# Binding a CdiI immunity protein domain with a helical minibinder

A tryptophan stands at one end of this site on the target, a CdiI immunity protein domain-containing protein. Beside it lies a patch of phenylalanine, methionine and leucine, bordered by asparagines and acidic side chains. An 82-residue minibinder meets this surface with its first two helices. All structures and outcomes described here are a structural model's predictions, unverified by experiment.

Target sequence: MGYSQQVLDMLQQAVSGQIDNFWDFSFTFNALFGEDEEFAEAWANENSEMFDALNDFELMIFLEEHDPSDKQGFIDFLTPYYEKAKQLANIERDI

Starting binder: PSPRLRGRMRRLPMRTANAEEGVRIAGRVARRIEREAASPDADPEKVGKKTADHANFVEQVSRMTADTERLRAKVERALAAQ

Modelled complex:
């Protein structure tokens, strides 16, 4: 199973309304960029463009402005990131 | 530097920035809750819930900060060994 697909699956769960606490999701997601070092290294090696595009601190700004139970606000915020992730996960590798 | 060290050095600035922003947000949210609690119209149950949520946020920022400091220490140790 690819690391990019695992990240895409996480984002799909969030945008489909399966997350109850969006602050907790946001910290778990942020951990993939460095705190979970083995994941971060492997994911960045697999698809550095997707890694860099999603490693965006604006998620932290969202957390300040929204109640952690604001499900629709969180879905609306994440949807562009999920769409970008889908595009980047499907990029053909070409030499 | 080794590929592992290069990766850690590349990731450290963004993780540092995120941890510092989290600390600043935690402070601003605390002030907002304090102002709400001081209002004569304050709902104690809502303020209590916001306070509990904020405590969880602070705990998560503390973990992120500690992990960032551990990453920095690993980088510094590896550079000193070169």
């Amino acid at each position: 199973m690819g690391y990019s697909q695992q990240v895409l699956d996480m984002l799909q769960q969030a945008v489909s309304g399966q997350i109850d606490n969006f602050w907790d999701f946001s910290f778990t997601f942020n951990a993939l960029f460095g705190e979970d070092e083995e994941f971060a290294e492997a994911w960045a090696n697999e698809n550095s463009e997707m890694f860099d595009a999603l490693n965006d601190f604006e998620l932290m700004i969202f957390l300040e402005e929204h109640d952690p139970s604001d499900k629709q606000g969180f879905i609306d915020f994440l949807t562009p990131y999920y769409e970008k992730a889908k595009q980047l996960a499907n990029i053909e590798r070409d030499i | 530097p080794s590929p592992r060290l290069r990766g850690r050095m590349r990731r450290l600035p963004m993780r540092t920035a995120n941890a510092e922003e989290g600390v600043r947000i935690a402070g601003r949210v605390a002030r907002r809750i304090e102002r709400e609690a001081a209002s004569p119209d304050a709902d104690p149950e809502k303020v209590g819930k916001k306070t509990a949520d904020h405590a969880n946020f602070v705990e998560q920022v503390s973990r992120m900060t500690a992990d960032t400091e551990r990453l920095r220490a690993k980088v510094e140790r590896a550079l000193a060994a070169q």

Each round is compared with the reference, the best design so far.

## The Gly34 loop and the Trp23 patch

In round 1, the model predicts severely impaired binding for Arg15→Tyr. Binder Arg15, on helix 1, rests against target Gly34 and hydrogen-bonds to its backbone. The variant has no reliable placement, perhaps because a rigid ring fits poorly against this loop.

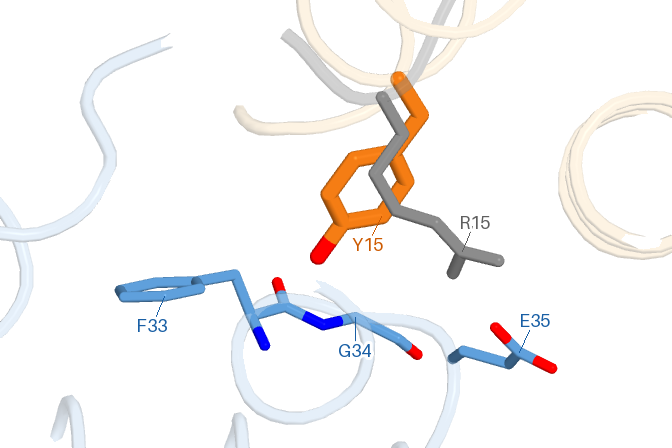
Arg15→Tyr overlaid on the reference pose near target Phe33, Gly34 and Glu35, with the old side chain gray, the new one orange and target residues blue. In every panel, a dashed line is a polar contact in that particular model; the discussion ignores those that don't recur across predictions.

Under Arg15→Asn with Phe57→Met, in round 2, interaction with the target is predicted to be strongly favoured. Asn15 trades the Gly34 contact for hydrogen bonds to target Asn55 and the Phe33 backbone. On helix 2, Met57 keeps target Trp23 and Leu63 as neighbours and exchanges Phe27 for Met60. The binder shifts, and its Asp53 gains a hydrogen bond to Trp23. A short amide and a flexible hydrophobic chain may seat the helices better, though neither is tested alone. Both enter the reference.

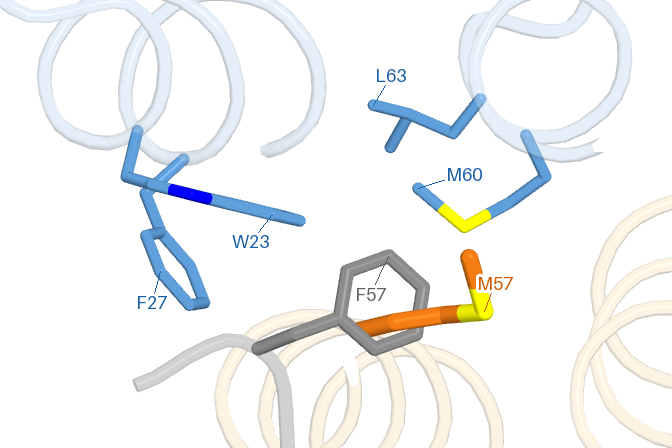
Phe57→Met beside target Trp23, Phe27, Met60 and Leu63.

In terms of predicted binding, round 3's Asp53→Lys with Gln60→Glu is a large step backward. In the reference, Asp53 hydrogen-bonds to target Trp23, while Gln60 hydrogen-bonds to target Ser26 and touches Phe27 and Met60. The variant's position is uncertain. Lysine cannot accept the tryptophan's hydrogen bond, and glutamate brings charge to a largely nonpolar patch, so either could be responsible.

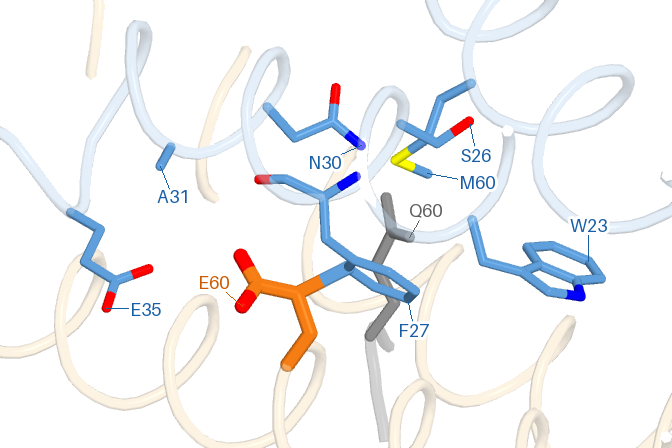
Gln60→Glu among target Ser26, Phe27, Asn30 and Met60.

## Helix 1 along Glu37, Phe51 and Glu64

Round 4 brings Arg11→Tyr and Ile25→His, and predicted affinity worsens sharply. Arg11 forms a salt bridge with target Glu37 and leans on Phe51, while Ile25 lies against target Met60, Ile61 and Glu64. No dependable complex emerges. Both the lost charge and the more polar side chain at 25 are plausible causes.

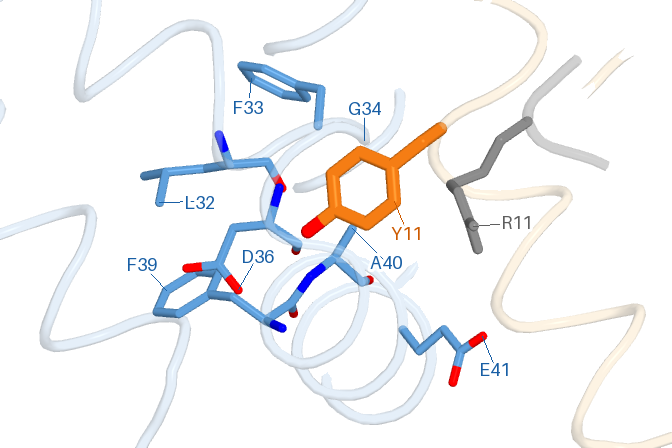
Arg11→Tyr overlaid on the reference pose near target Phe33, Ala40 and Glu41.

For Arg11→Tyr with Asn56→Leu, in round 5, the model again predicts greatly impaired binding. Binder Asn56 touches target Trp23 in the reference, but the variant cannot be placed with confidence. Suspicion falls on the tyrosine shared with round 4, although neither round isolates it.

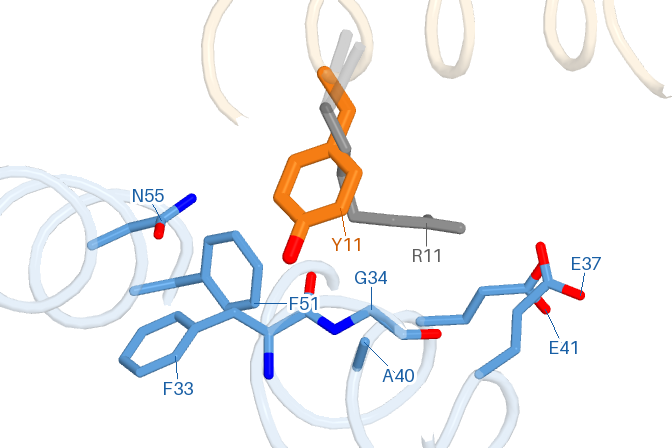
Arg11→Tyr overlaid on the reference pose near target Glu37, Phe51 and Asn55.

Under Arg11→Ile alone, in round 6, binding is expected to be strongly disfavoured. Isoleucine keeps target Phe51 and reaches Gly34, but cannot pair with Glu37. The binder moves, and its Asn15 loses the hydrogen bonds to Phe33 and Asn55. Nonpolar contact apparently cannot replace arginine's reach and charge here.

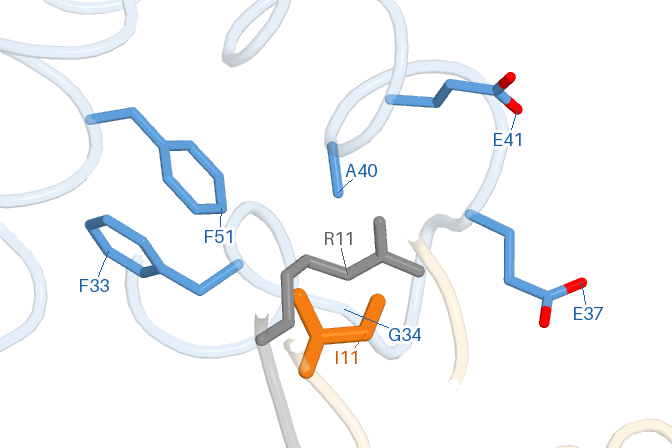
Arg11→Ile beside target Gly34, Glu37 and Phe51.

Round 7's Val29→Tyr is a large step backward in modelled binding. Val29 sits against target Glu64, whereas the tyrosine meets Trp23. The hydrogen bonds from binder Asp53 to Trp23 and from Asn15 to target Asn55 disappear, suggesting that the larger ring unsettles the fit.

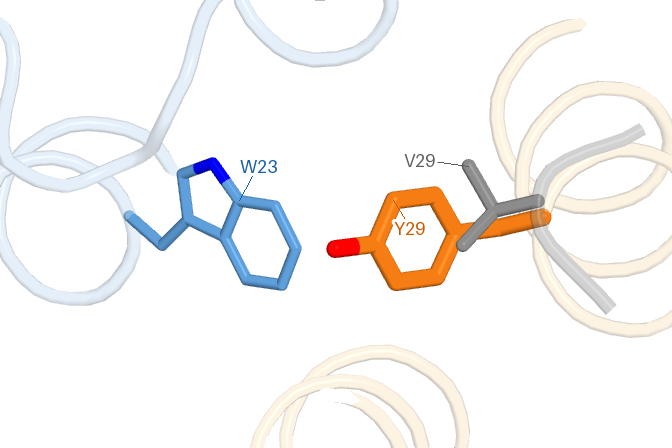
Val29→Tyr beside target Trp23, with the old binder overlaid on the new pose.

## The acidic rim

Round 8 makes Asp67→Gly on binder helix 2, and predicted affinity worsens. The aspartate touches target Glu35, while glycine holds no lasting contact. Binder Asn15 and Asn18 also lose their hydrogen bonds to target Asn55. Glycine may both leave a gap and loosen the helix.

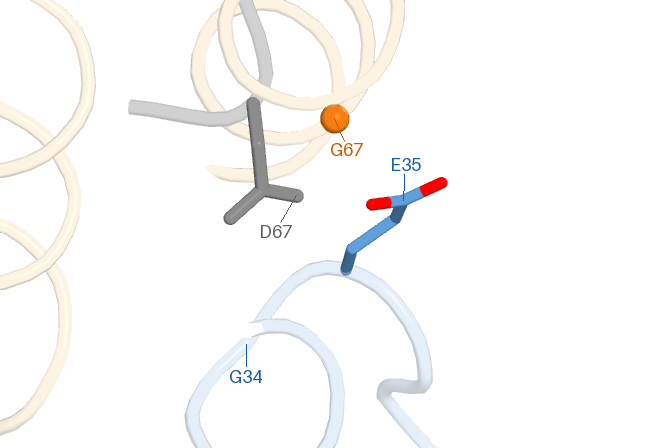
Binder Asp67→Gly beside target Gly34 and Glu35.

The model predicts severely impaired binding for round 9's Arg11→Glu with Arg63→Lys. In the reference, these arginines pair with target Glu37 and Glu35 respectively, and Arg63 also touches Phe27. The variant finds no convincing orientation. Repulsion between Glu11 and the acidic rim is a likely cause, but the lysine may contribute.

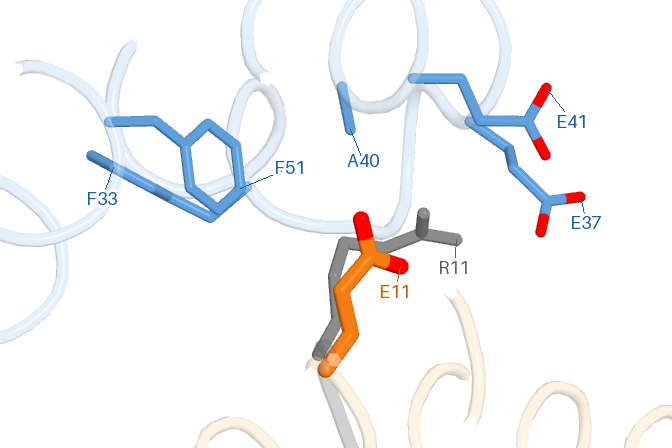
Arg11→Glu overlaid on the reference pose near target Glu37, Glu41 and Phe51.

Under Arg4→Gln with Arg28→Gly, in round 10, interaction is predicted to be disfavoured. These helix 1 arginines form salt bridges with target Glu41 and Glu64 respectively, which their replacements only graze. New bridges from binder Arg32 and Lys50 to target Asp67 apparently do not compensate. The cost cannot be assigned to either substitution alone.

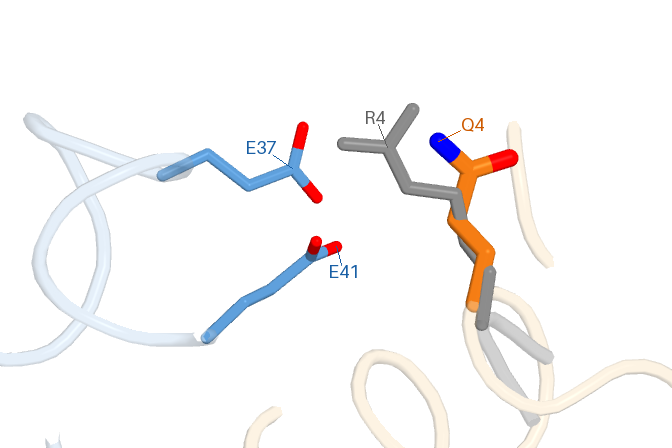
Arg4→Gln near target Glu37 and Glu41.

## The Phe27 face and the Glu41 helix

In predicted binding, round 11's Arg8→Lys with Gln60→Leu is an improvement over the reference. Lys8 bridges to target Glu41 as well as Glu37, and binder Arg11 switches from Glu37 to Glu41. Leu60 gives up glutamine's hydrogen bond to target Ser26 and lies against Phe27 and Asn30. Both substitutions are carried forward.

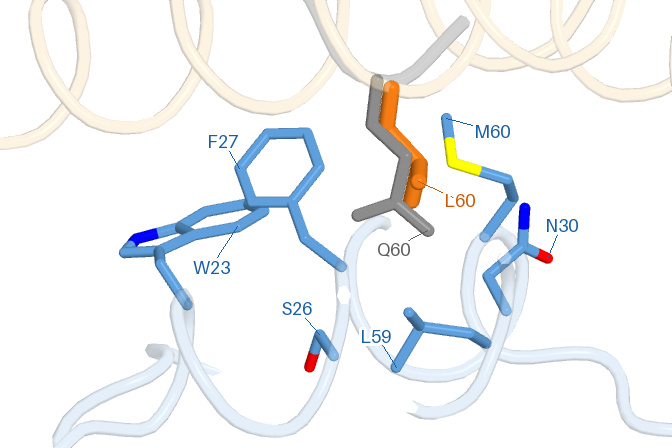
Gln60→Leu among target Ser26, Phe27 and Asn30.

Round 12 makes the reversal Lys8→Arg, and predicted affinity is roughly maintained. Arg8 pairs with target Glu37 only, and Arg11 returns to that partner. Either positive residue serves at position 8, which points to Leu60 as the source of the previous gain, probably because a nonpolar side chain suits the Phe27 ring. The reference keeps Lys8.

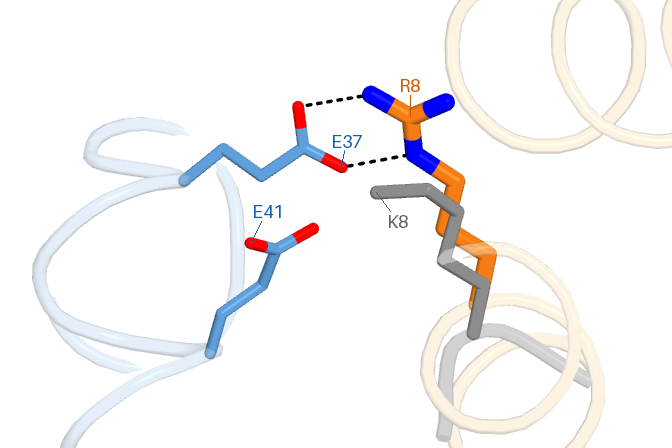
Lys8→Arg beside target Glu37 and Glu41.

For Arg11→Phe with Met64→His, in round 13, modelled binding is greatly impaired. Reference Arg11 pairs with target Glu41 and touches Phe51, while binder Met64 rests on target Asn30. The variant has no trustworthy placement. This fits the earlier losses at position 11, and leaves the histidine's own effect unknown.

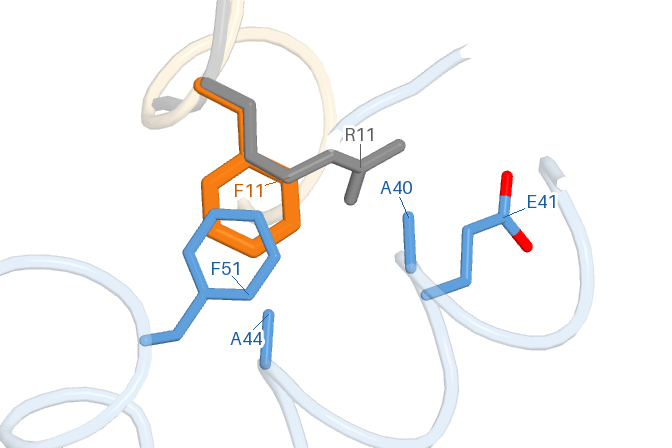
Arg11→Phe overlaid on the reference pose near target Ala40, Glu41, Ala44 and Phe51.

## The edges at Glu35, Asp52 and Pro68

Under Arg63→Ala with Asp67→Pro, in round 14, binding is expected to be strongly disfavoured. Both original binder residues engage target Glu35, Arg63 through a salt bridge and Asp67 through a hydrogen bond to its backbone. The model cannot settle the variant on the target. Alanine removes a complementary charge and proline may distort helix 2, so either could explain the loss.

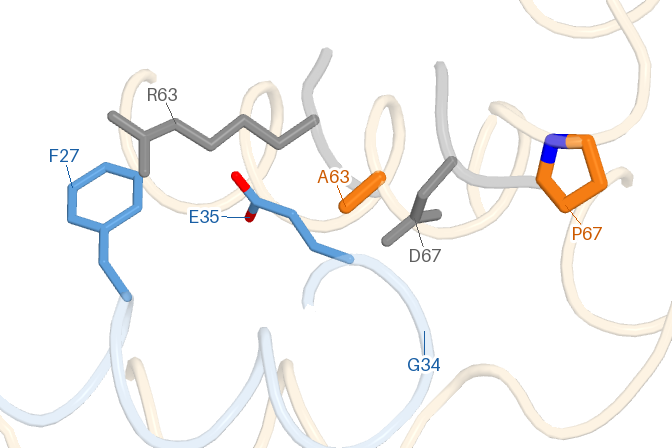
Binder Asp67→Pro and Arg63→Ala overlaid on the reference pose near target Phe27, Gly34 and Glu35.

Round 15's Arg10→Thr is neither a clear gain nor a clear loss in predicted binding. Arg10, on helix 1, forms a salt bridge with target Asp52, whereas threonine makes no persistent contact. That bridge seems dispensable, though the reference retains Arg10.

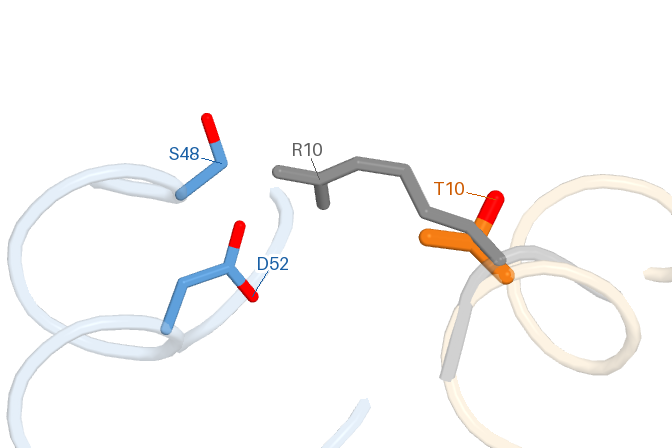
Arg10→Thr near target Ser48 and Asp52.

Round 16 makes Asp67→Ala in the binder, and predicted affinity improves. Alanine gives up the backbone hydrogen bond but still touches target Glu35, without placing a negative charge beside it. Binder Arg70 gains a salt bridge to target Glu37 as Lys8 loses its own. Glycine also removed the charge, in an earlier reference, so alanine's advantage probably includes its methyl contact and its preference for helices. Ala67 joins the reference.

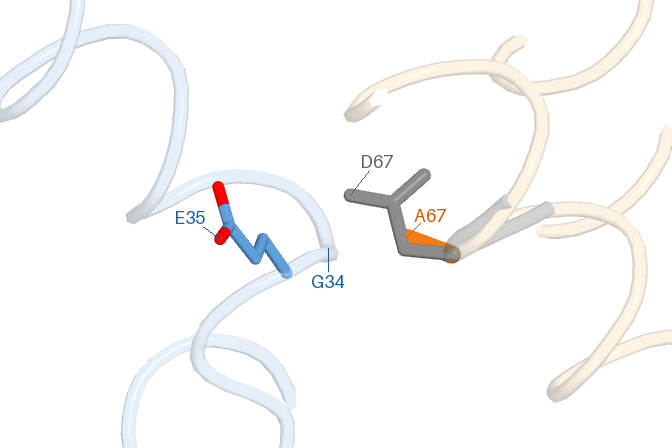
Binder Asp67→Ala beside target Gly34 and Glu35.

In round 17, the model predicts severely impaired binding for Arg11→Lys with Asp53→Phe. Reference Arg11 now lies against target Glu41 and Phe51 without a salt bridge, and Asp53 hydrogen-bonds to target Trp23 and touches Pro68. The variant's arrangement is unresolved. Lysine lacks arginine's flat end group and phenylalanine cannot keep the hydrogen bond, but their effects cannot be separated.

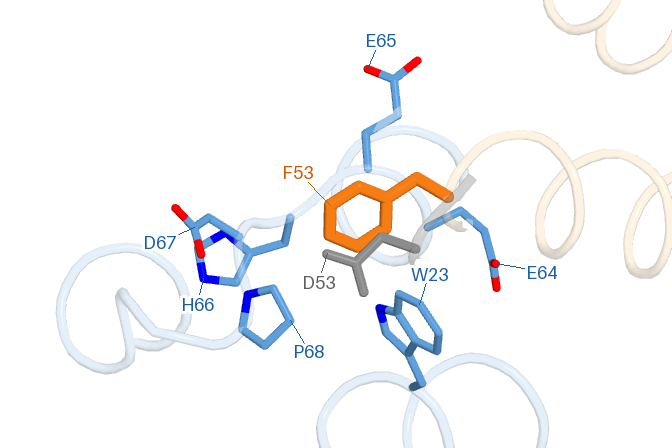
Asp53→Phe near target Trp23, Asp67 and Pro68.

## The interface as a whole

The best design is the round 16 reference, predicted to bind far better than the start. It carries Arg8→Lys, Arg15→Asn, Phe57→Met, Gln60→Leu and Asp67→Ala, and its modelled interface is confident.

Final binder: PSPRLRGKMRRLPMNTANAEEGVRIAGRVARRIEREAASPDADPEKVGKKTADHANMVELVSRMTAATERLRAKVERALAAQ

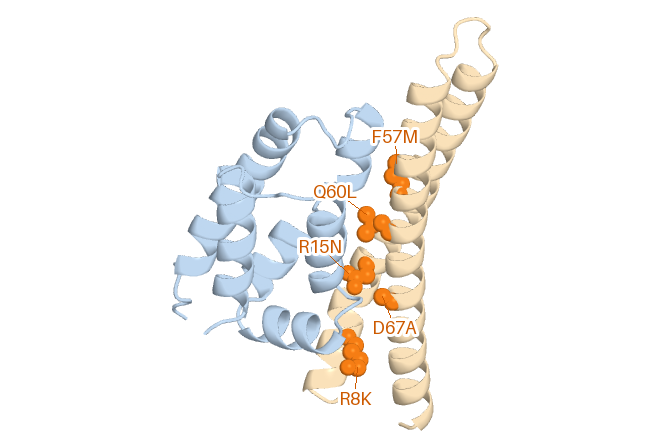
The final complex, with the target pale blue, the binder pale orange and side chains that differ from the start as orange spheres.

On helix 1, the predictions favour positive side chains facing the acidic rim: arginine at 11, beside target Glu41 and Phe51, and either lysine or arginine at 8. Arg4 and Arg28 are best not removed together, while position 10 tolerates threonine. Asparagines at 15 and 18 supply hydrogen bonds to target Asn55.

On helix 2, they favour leucine at 60 against target Phe27, and alanine at 67 beside target Glu35. Methionine at 57, against target Met60 and Leu63, is supported only together with Asn15. Asp53 accepts a hydrogen bond from target Trp23 in every improved design, though it is never substituted alone.

The substitutions that the predictions most directly advise against are tyrosine at 15 or 29, isoleucine at 11 and glycine at 67. Aromatic or acidic residues at 11 and proline at 67 are also suspect, on the weaker evidence of paired substitutions.